# Editing a nanobody against a Micromonospora flavin reductase

The target was a flavin reductase from Micromonospora, or possibly one domain of it: MTDGAERPGVRADEHAPTTPGWNCGSCGEEWPCATKRGRLLAEYGGDRAMLSVYLGSCLAAATEDLRTAPVMSLQDRFIGWIPRRR

The starting nanobody, numbered sequentially along its chain: QVQLQESGGGLVQAGGSLRLSCAASGYAVSDLGVGWYRQAPGKEREFVAAIWRDGRTLYADSVKGRFTISRDNAKNTVYLQMNSLKPEDTAVYYCAAVIPPVSPERYWGQGTQVTVSS

Here is the predicted structure of the unmutated complex.
Amino acid sequence: MTDGAERPGVRADEHAPTTPGWNCGSCGEEWPCATKRGRLLAEYGGDRAMLSVYLGSCLAAATEDLRTAPVMSLQDRFIGWIPRRR
Amino acid sequence: QVQLQESGGGLVQAGGSLRLSCAASGYAVSDLGVGWYRQAPGKEREFVAAIWRDGRTLYADSVKGRFTISRDNAKNTVYLQMNSLKPEDTAVYYCAAVIPPVSPERYWGQGTQVTVSS
Repeated sequence: MTDGAERPGVRADEHAPTTPGWNCGSCGEEWPCATKRGRLLAEYGGDRAMLSVYLGSCLAAATEDLRTAPVMSLQDRFIGWIPRRR
Repeated sequence: QVQLQESGGGLVQAGGSLRLSCAASGYAVSDLGVGWYRQAPGKEREFVAAIWRDGRTLYADSVKGRFTISRDNAKNTVYLQMNSLKPEDTAVYYCAAVIPPVSPERYWGQGTQVTVSS
């Protein structure tokens, strides 16, 4: 009972994005924030392709919401920070 | 929630072809990022191919030029066309979907077996 009360939607420490503004719901920075980036890398480990699937899908949605942002800026923000396989 | 059902696996001779299907329900596939993964016995699951919401694609080096991912929004299905199959392509193939921006949680299908004999 009490454990479920903390999180009726977005969890306070999840660092999940708000929409349509795409700011971090926990810290208020542009999403993905530094905390979320670190957690995503830790969760996915060396599986950069899987991380790109998630963030690329977020980028597609964000491009529709943030129509005034340059596409290259959004690509860098969502995807460009991910270490790439060579 | 989104549910994924893979189909199209089977036994095929080396050099042959198969087309896998990943049928989505609960969400329009056009709102998803979808990937194919495979896992051979005793090995780690590995990425095969993905298609983003905007239609861009990515392939593992080991399958480039042989496999093609595509999407049919009317059928709510993602396909993996596998050509020039090799015995090392033998694995259980899984599709996975993410639902931006809800969470990084990946929703997996049950898998379909592909066996390539020489």

All structures and binding effects here are computed estimates that only experiments could confirm.

## The CDR loops and the target's Ala49 to Ser57 stretch

The first trial made two edits in the binder's CDR3, P100L and P101E. Pro100 had rested against the target's Ser57, and Pro101 against its Trp22. Per the model, the pair probably left recognition of the target intact, and the starting design stayed. Leu100 reached the target's Val53 as well as Ser57, while Glu101 traded Trp22 for contact and a backbone hydrogen bond with Ser57. The gains and losses may have cancelled.

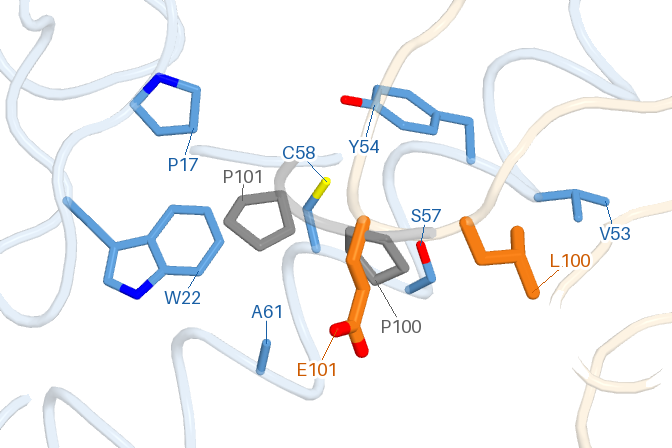
P100L and P101E near the target's Trp22, Val53 and Ser57, with old side chains gray, new ones orange and target residues blue. Each close-up shows one of several predicted models, with close polar atoms joined by dashes; the description keeps to bonds found in a majority of the models.

Next came L32Y in CDR1 and L58G in CDR2. Leu32 had no lasting contact with the target, while Leu58 leaned on its Ala49. The result was likely a poorer binder than the starting design. The model could not place the variant reliably. Glycine has no side chain to cover Ala49, but the bulkier tyrosine could also have been responsible.

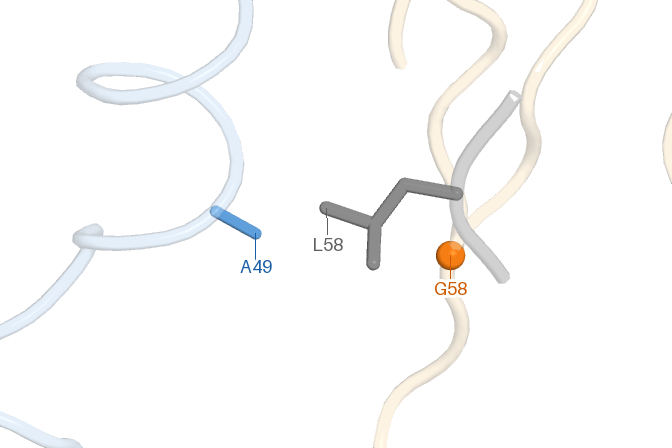
L58G beside the target's Ala49.

The third trial combined G33L, R53L and V98S. The binder's Gly33 and Arg53 only grazed the target's Val53 and Ser57, respectively, while Val98 in CDR3 sat against its Tyr54. Following these edits, the complex showed greatly impaired predicted binding. No dependable pose emerged. A small, polar serine may have been a poor partner for the tyrosine ring, or leucine may have crowded the space glycine left open.

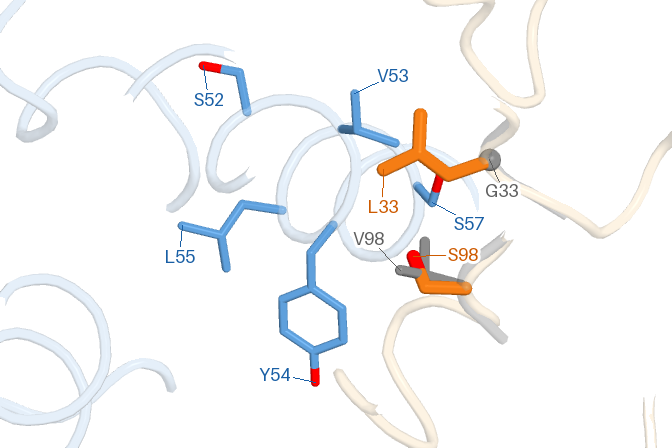
G33L and V98S near the target's Val53 and Tyr54, with the variant laid onto the earlier design's pose.

L58R and P101F then replaced the binder residues touching the target's Ala49 and Trp22. Compared with the starting design, they were predicted to reduce affinity sharply. The binding arrangement was uncertain. Arginine brought a long, charged side chain to a small nonpolar contact, and phenylalanine added bulk to the loop, so either could have fitted badly.

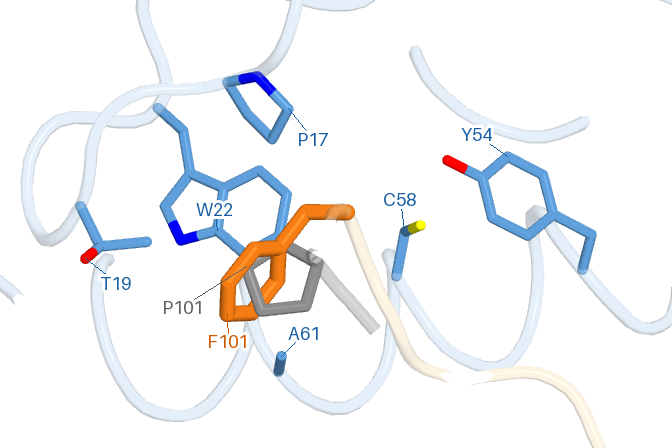
P101F near the target's Pro17, Trp22 and Tyr54.

The fifth trial examined G35S in CDR1 and R53Y in CDR2. Gly35 had no steady partner on the target, and Arg53 just brushed its Ser57. Predicted binding was diminished by the pair. The model settled on no clear pose, and the sparse original contacts did not explain the loss.

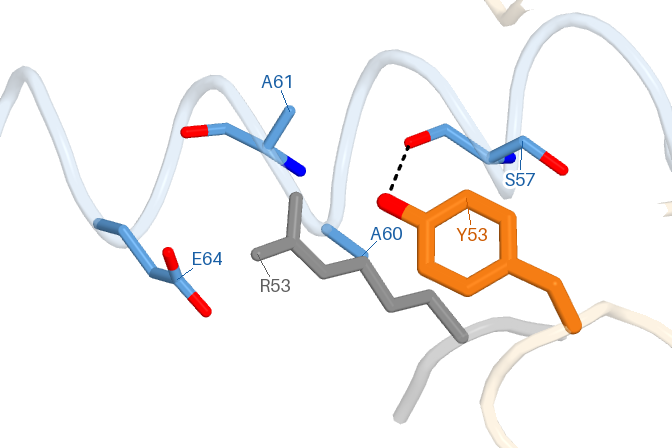
R53Y near the target's Ser57, Ala60 and Ala61.

## Binder position 104 and the CDR2 loop

G35S was tried again, this time with P104W in CDR3. Unlike Gly35, Pro104 was well engaged: it nestled against the target's Leu40 and Tyr54, and its backbone hydrogen-bonded to Tyr44. Per the model, these edits probably impaired recognition severely. The variant had no trustworthy pose. Tryptophan may have been too large for the site, though G35S was never tested alone.

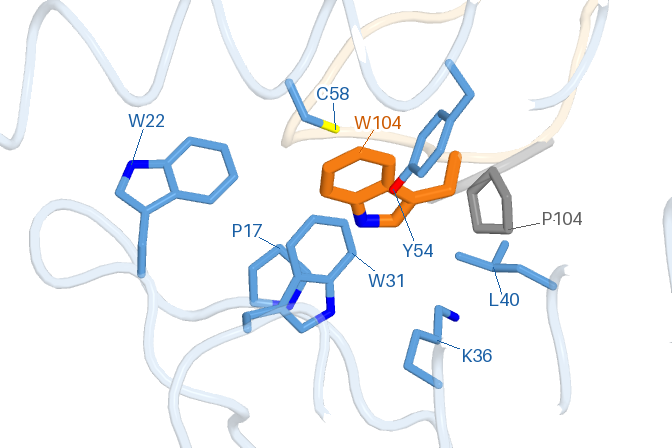
P104W near the target's Lys36, Leu40 and Tyr54, with the variant laid onto the earlier design's pose.

The seventh trial paired L58D with P104L, changing the binder's contact with the target's Ala49 and the proline beside its Leu40 and Tyr54. This was likely a better binder than the starting design, and both edits were carried forward.

Asp58 made no steady contact. Leu104 lay against the target's Glu43 and kept the backbone bond to Tyr44. Elsewhere, the binder's Val98 gained contact with Tyr44 and its Ser103 formed a backbone hydrogen bond to the target's Tyr54, while Pro101 left the target's Trp22. Removing a rigid proline may have let CDR3 settle more favorably.

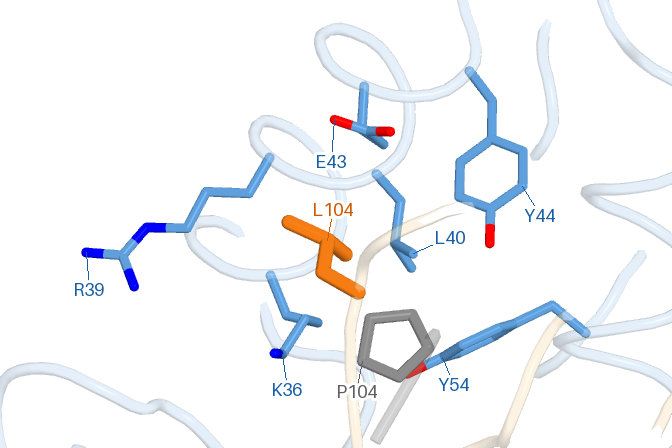
P104L among the target's Leu40, Glu43, Tyr44 and Tyr54.

W52M and R53V followed in CDR2. The binder's Trp52 had covered the target's Ser52, Val53 and Gly56, and Arg53 now lay against its Ser57. Following the edits, the complex showed essentially unchanged predicted binding, and neither was kept.

Met52 gave up the target's Ser52, while the binder's new Val53 held on to Ser57 and added a backbone hydrogen bond to it. The binder's Asp54 reached the target's Ala60, and its Arg56 bonded to the backbone of the target's Gly56, but Leu104 lost the target's Glu43. These changes appeared to balance out.

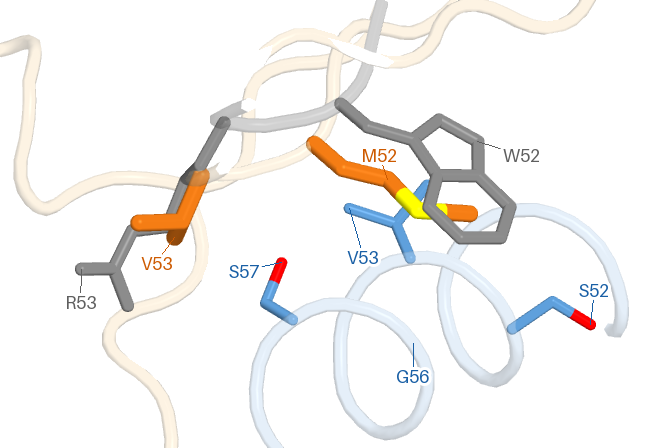
W52M and R53V beside the target's Ser52, Val53, Gly56 and Ser57.

The ninth trial brought together W52F, A96D and L104V. Trp52 spanned the target's Ser52, Val53 and Gly56, Ala96 skimmed its Met50, and Leu104 touched its Glu43 and bonded to Tyr44. Compared with the best design so far, the set was predicted to enhance affinity, and all three edits were kept.

Phe52 preserved the tryptophan's contacts, and Asp96 remained marginal. Val104 tucked against the target's Lys36, Arg39, Leu40 and Glu43, still bonding to Tyr44. A compact, branched side chain may have suited the nonpolar stems of those helix residues. The binder's Arg53, Asp54 and Arg56 also gained links to the target's Ser57, Ala60 and Gly56, respectively, while Arg106 lost a bond to the backbone of the target's Glu43. No single edit could claim the gain.

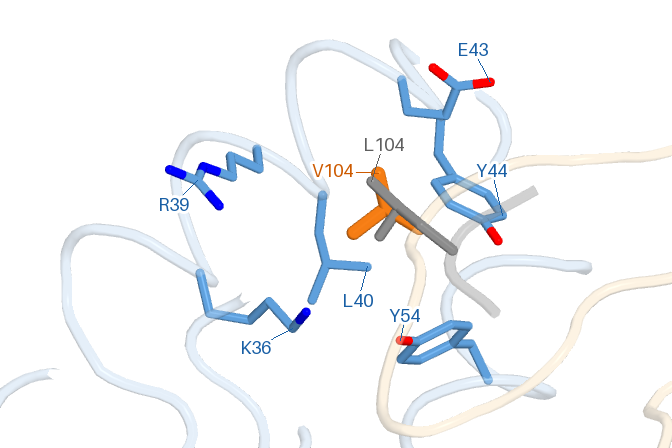
L104V against the target's Lys36, Arg39, Leu40 and Glu43.

## Contacts around the target's Tyr44 and Ser57

Two conservative CDR3 edits, V98I and R106K, were examined next. Val98 touched the target's Tyr44, Met50 and Tyr54. Arg106 also lay on Tyr44 and Met50, and formed a salt bridge with the target's Asp47. Predicted binding was greatly diminished by the pair. No reliable pose was available to show why such modest changes were so costly in this design.

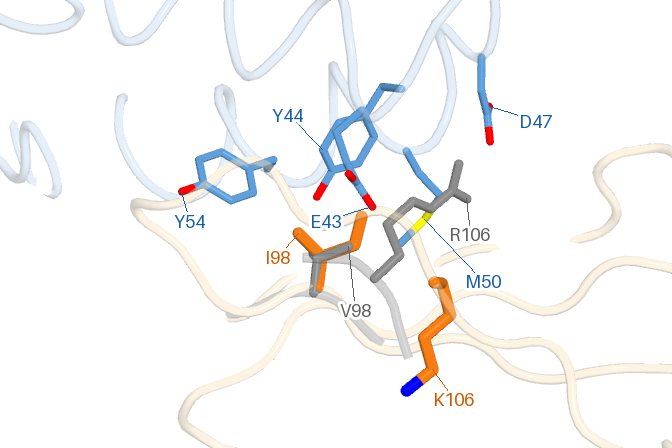
V98I and R106K near the target's Tyr44, Asp47 and Met50, with the variant laid onto the earlier design's pose.

F52I and R53K altered the ring covering the target's Ser52, Val53 and Gly56, and the residue whose backbone bonded to its Ser57. Per the model, they probably weakened recognition a great deal. Ile52 touched the target's Val53 and Ser57 but left Ser52 and Gly56, and Lys53 lost the hydrogen bond. A branched isoleucine may have covered this flat patch less well than a ring or a flexible methionine.

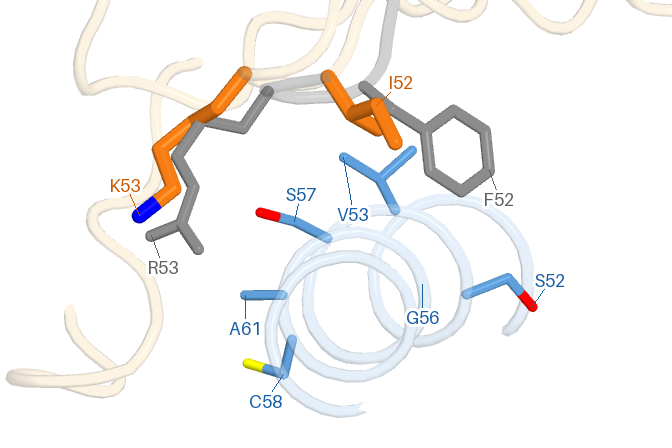
F52I and R53K beside the target's Ser52, Val53, Gly56 and Ser57.

The twelfth trial combined G33A, V104S and R106K. Gly33 lightly touched the target's Met50 and Val53, Val104 sat among its Lys36, Arg39, Leu40 and Glu43, and Arg106 paired with its Asp47. The variant was likely a far poorer binder than the best design so far. Its placement was uncertain. Serine offered less nonpolar surface than valine, a plausible cost, but the other edits may have contributed.

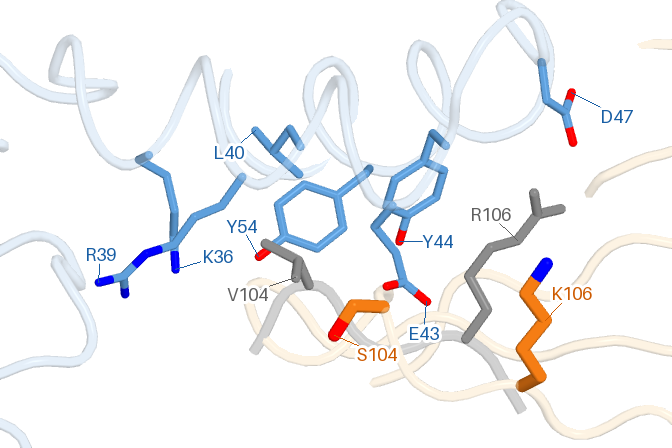
V104S and R106K near the target's Leu40, Tyr44 and Asp47, with the variant laid onto the earlier design's pose.

R53L, D54I, R56K and P100F came as a group. The binder's Arg53 and Arg56 had hydrogen-bonded to the target's Ser57 and Gly56, Asp54 had touched its Ala60, and Pro100 had rested on its Tyr54 and Cys58. Following these edits, the complex showed heavily impaired predicted binding. Without a credible pose, a disturbed CDR2 could not be distinguished from crowding by Phe100.

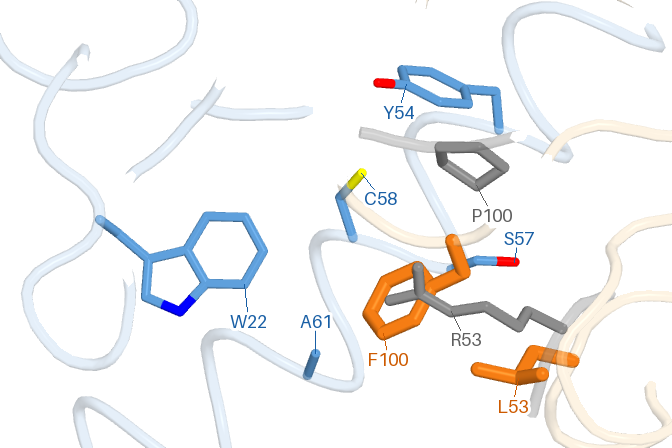
P100F and R53L near the target's Tyr54, Ser57 and Cys58.

F52R and V104P then replaced the ring over the target's Ser52, Val53 and Gly56 and the valine against its Lys36 to Glu43 stretch. Compared with the best design so far, they were predicted to reduce affinity greatly.

Arg52 bonded to the backbone of the target's Gly56, but the binder's Arg56 lost its own bond there. Pro104 returned to the target's Leu40 and Tyr54, leaving Lys36, Arg39 and Glu43. The binder's Pro101 shifted from the target's Trp31 back to Trp22, and Val102 lost the target's Glu14. Proline may have restored the earlier loop arrangement, though the charge at binder position 52 could also have hurt.

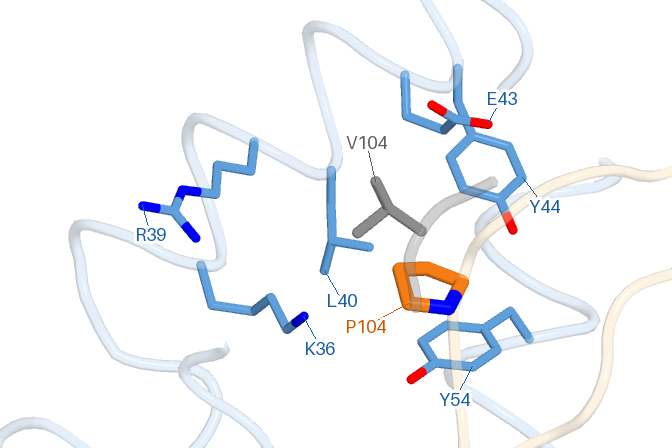
V104P among the target's Leu40, Tyr44 and Tyr54.

## The surfaces around the target's Tyr54, Ala49 and Asp47

The fifteenth trial examined R53V, D96A, V98I and P101G. Arg53 bonded to the target's Ser57, Asp96 grazed its Met50, and Val98 touched its Tyr44, Met50 and Tyr54. Pro101 lay on the target's Pro17 and Trp31, with backbone bonds to Lys36 and Tyr54. Predicted binding was enhanced by the set, and all four edits were carried forward.

The binder's Val53 kept the Ser57 bond and added packing there, Ala96 stayed marginal, and Ile98 extended to the target's Val53. Gly101 shed the proline's packing but kept its backbone bonds. The binder's Pro100 gained the target's Ser57 and Arg106 regained its bond to the target's Glu43, while Val102 lost the target's Glu14, Ala16 and Lys36. Closer packing on the helix may have outweighed those losses. V98I had also appeared in a much weaker variant, so its effect seemed to depend on the edits around it.

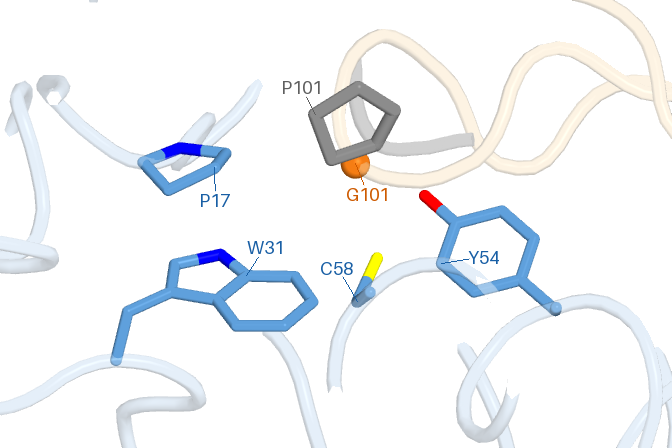
P101G near the target's Pro17, Trp31 and Tyr54.

Next were I51L and P100V. The binder's Ile51 hardly met the target's Val53, while Pro100 rested on its Tyr54 and Ser57. Per the model, the pair probably impaired recognition severely. Yet Leu51 remained marginal, Val100 added the target's Cys58 to the proline's contacts, and the binder's Val102 regained a backbone bond to the target's Lys36. The contacts did not account for this result.

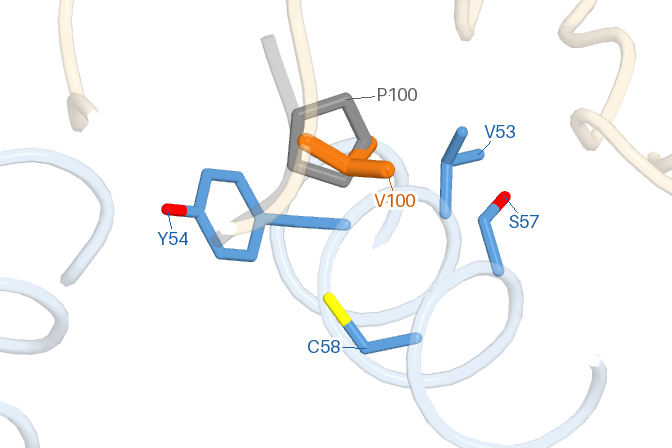
P100V beside the target's Tyr54, Ser57 and Cys58.

The seventeenth trial paired D58I with R106K. Asp58 had no steady partner, while Arg106 lay on the target's Tyr44, formed salt bridges with Glu43 and Asp47, and bonded to the Glu43 backbone. The result was likely a better binder than the best design so far, and both edits were kept.

Ile58 covered the target's Ala49 and Val53, giving that nonpolar patch a matching partner. Lys106 retained Tyr44 and Asp47 but let go of Glu43. Since R106K had twice appeared in much weaker variants, the isoleucine was a tempting explanation, but no trial separated them.

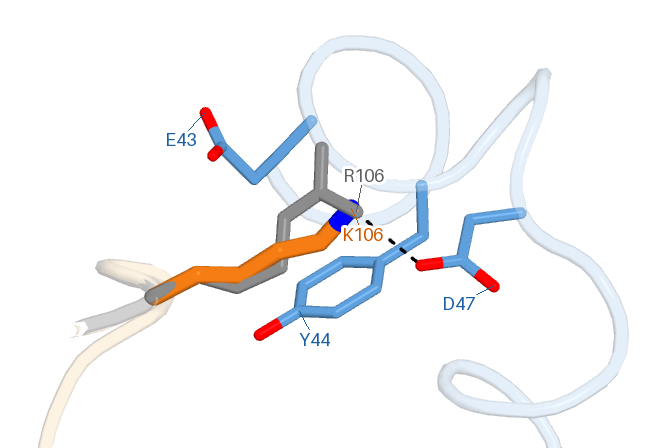
R106K beside the target's Glu43, Tyr44 and Asp47.

## What this target wants

That variant was the overall best, with a confidently modelled interface and far better predicted binding than the start. It carried W52F, R53V, L58I, V98I, P101G, P104V and R106K: QVQLQESGGGLVQAGGSLRLSCAASGYAVSDLGVGWYRQAPGKEREFVAAIFVDGRTIYADSVKGRFTISRDNAKNTVYLQMNSLKPEDTAVYYCAAIIPGVSVEKYWGQGTQVTVSS

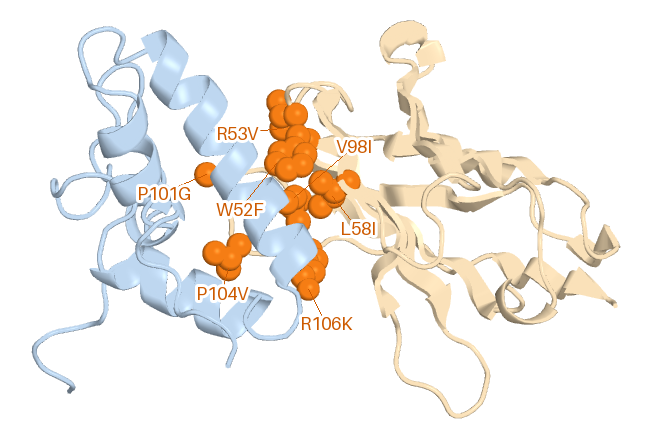
The whole final complex, with the target pale blue, the binder pale orange and side chains that differ from the start as orange spheres.

The predictions favored nonpolar side chains of moderate size against the target's helices. In CDR3, that meant Ile98 on the target's Tyr44, Met50, Val53 and Tyr54, Pro100 on its Tyr54 and Ser57, and a compact Val104 among its Lys36, Arg39, Leu40 and Glu43. The backbones of the binder's Gly101, Ser103 and Val104 supplied hydrogen bonds, and a positive charge at binder position 106 met the target's Asp47.

In CDR2, the predictions favored an aromatic ring at position 52 over the target's Ser52, Val53 and Gly56, valine at position 53 against its Ser57, and isoleucine at position 58 on its Ala49 and Val53. The binder's Asp54 and Arg56 held the target's Ala60 and Gly56. In the unedited framework, Tyr37 met the target's Asp47 and Met50, and Phe47 its Ala49.

The predictions argued against serine at binder positions 98 and 104, bulky rings at 100, 101 and 104, isoleucine or arginine at 52, and replacing the CDR1 glycines. Every edit was tested in company, so these are cautions drawn from combinations, and even a conservative swap is worth rechecking whenever its neighbors change.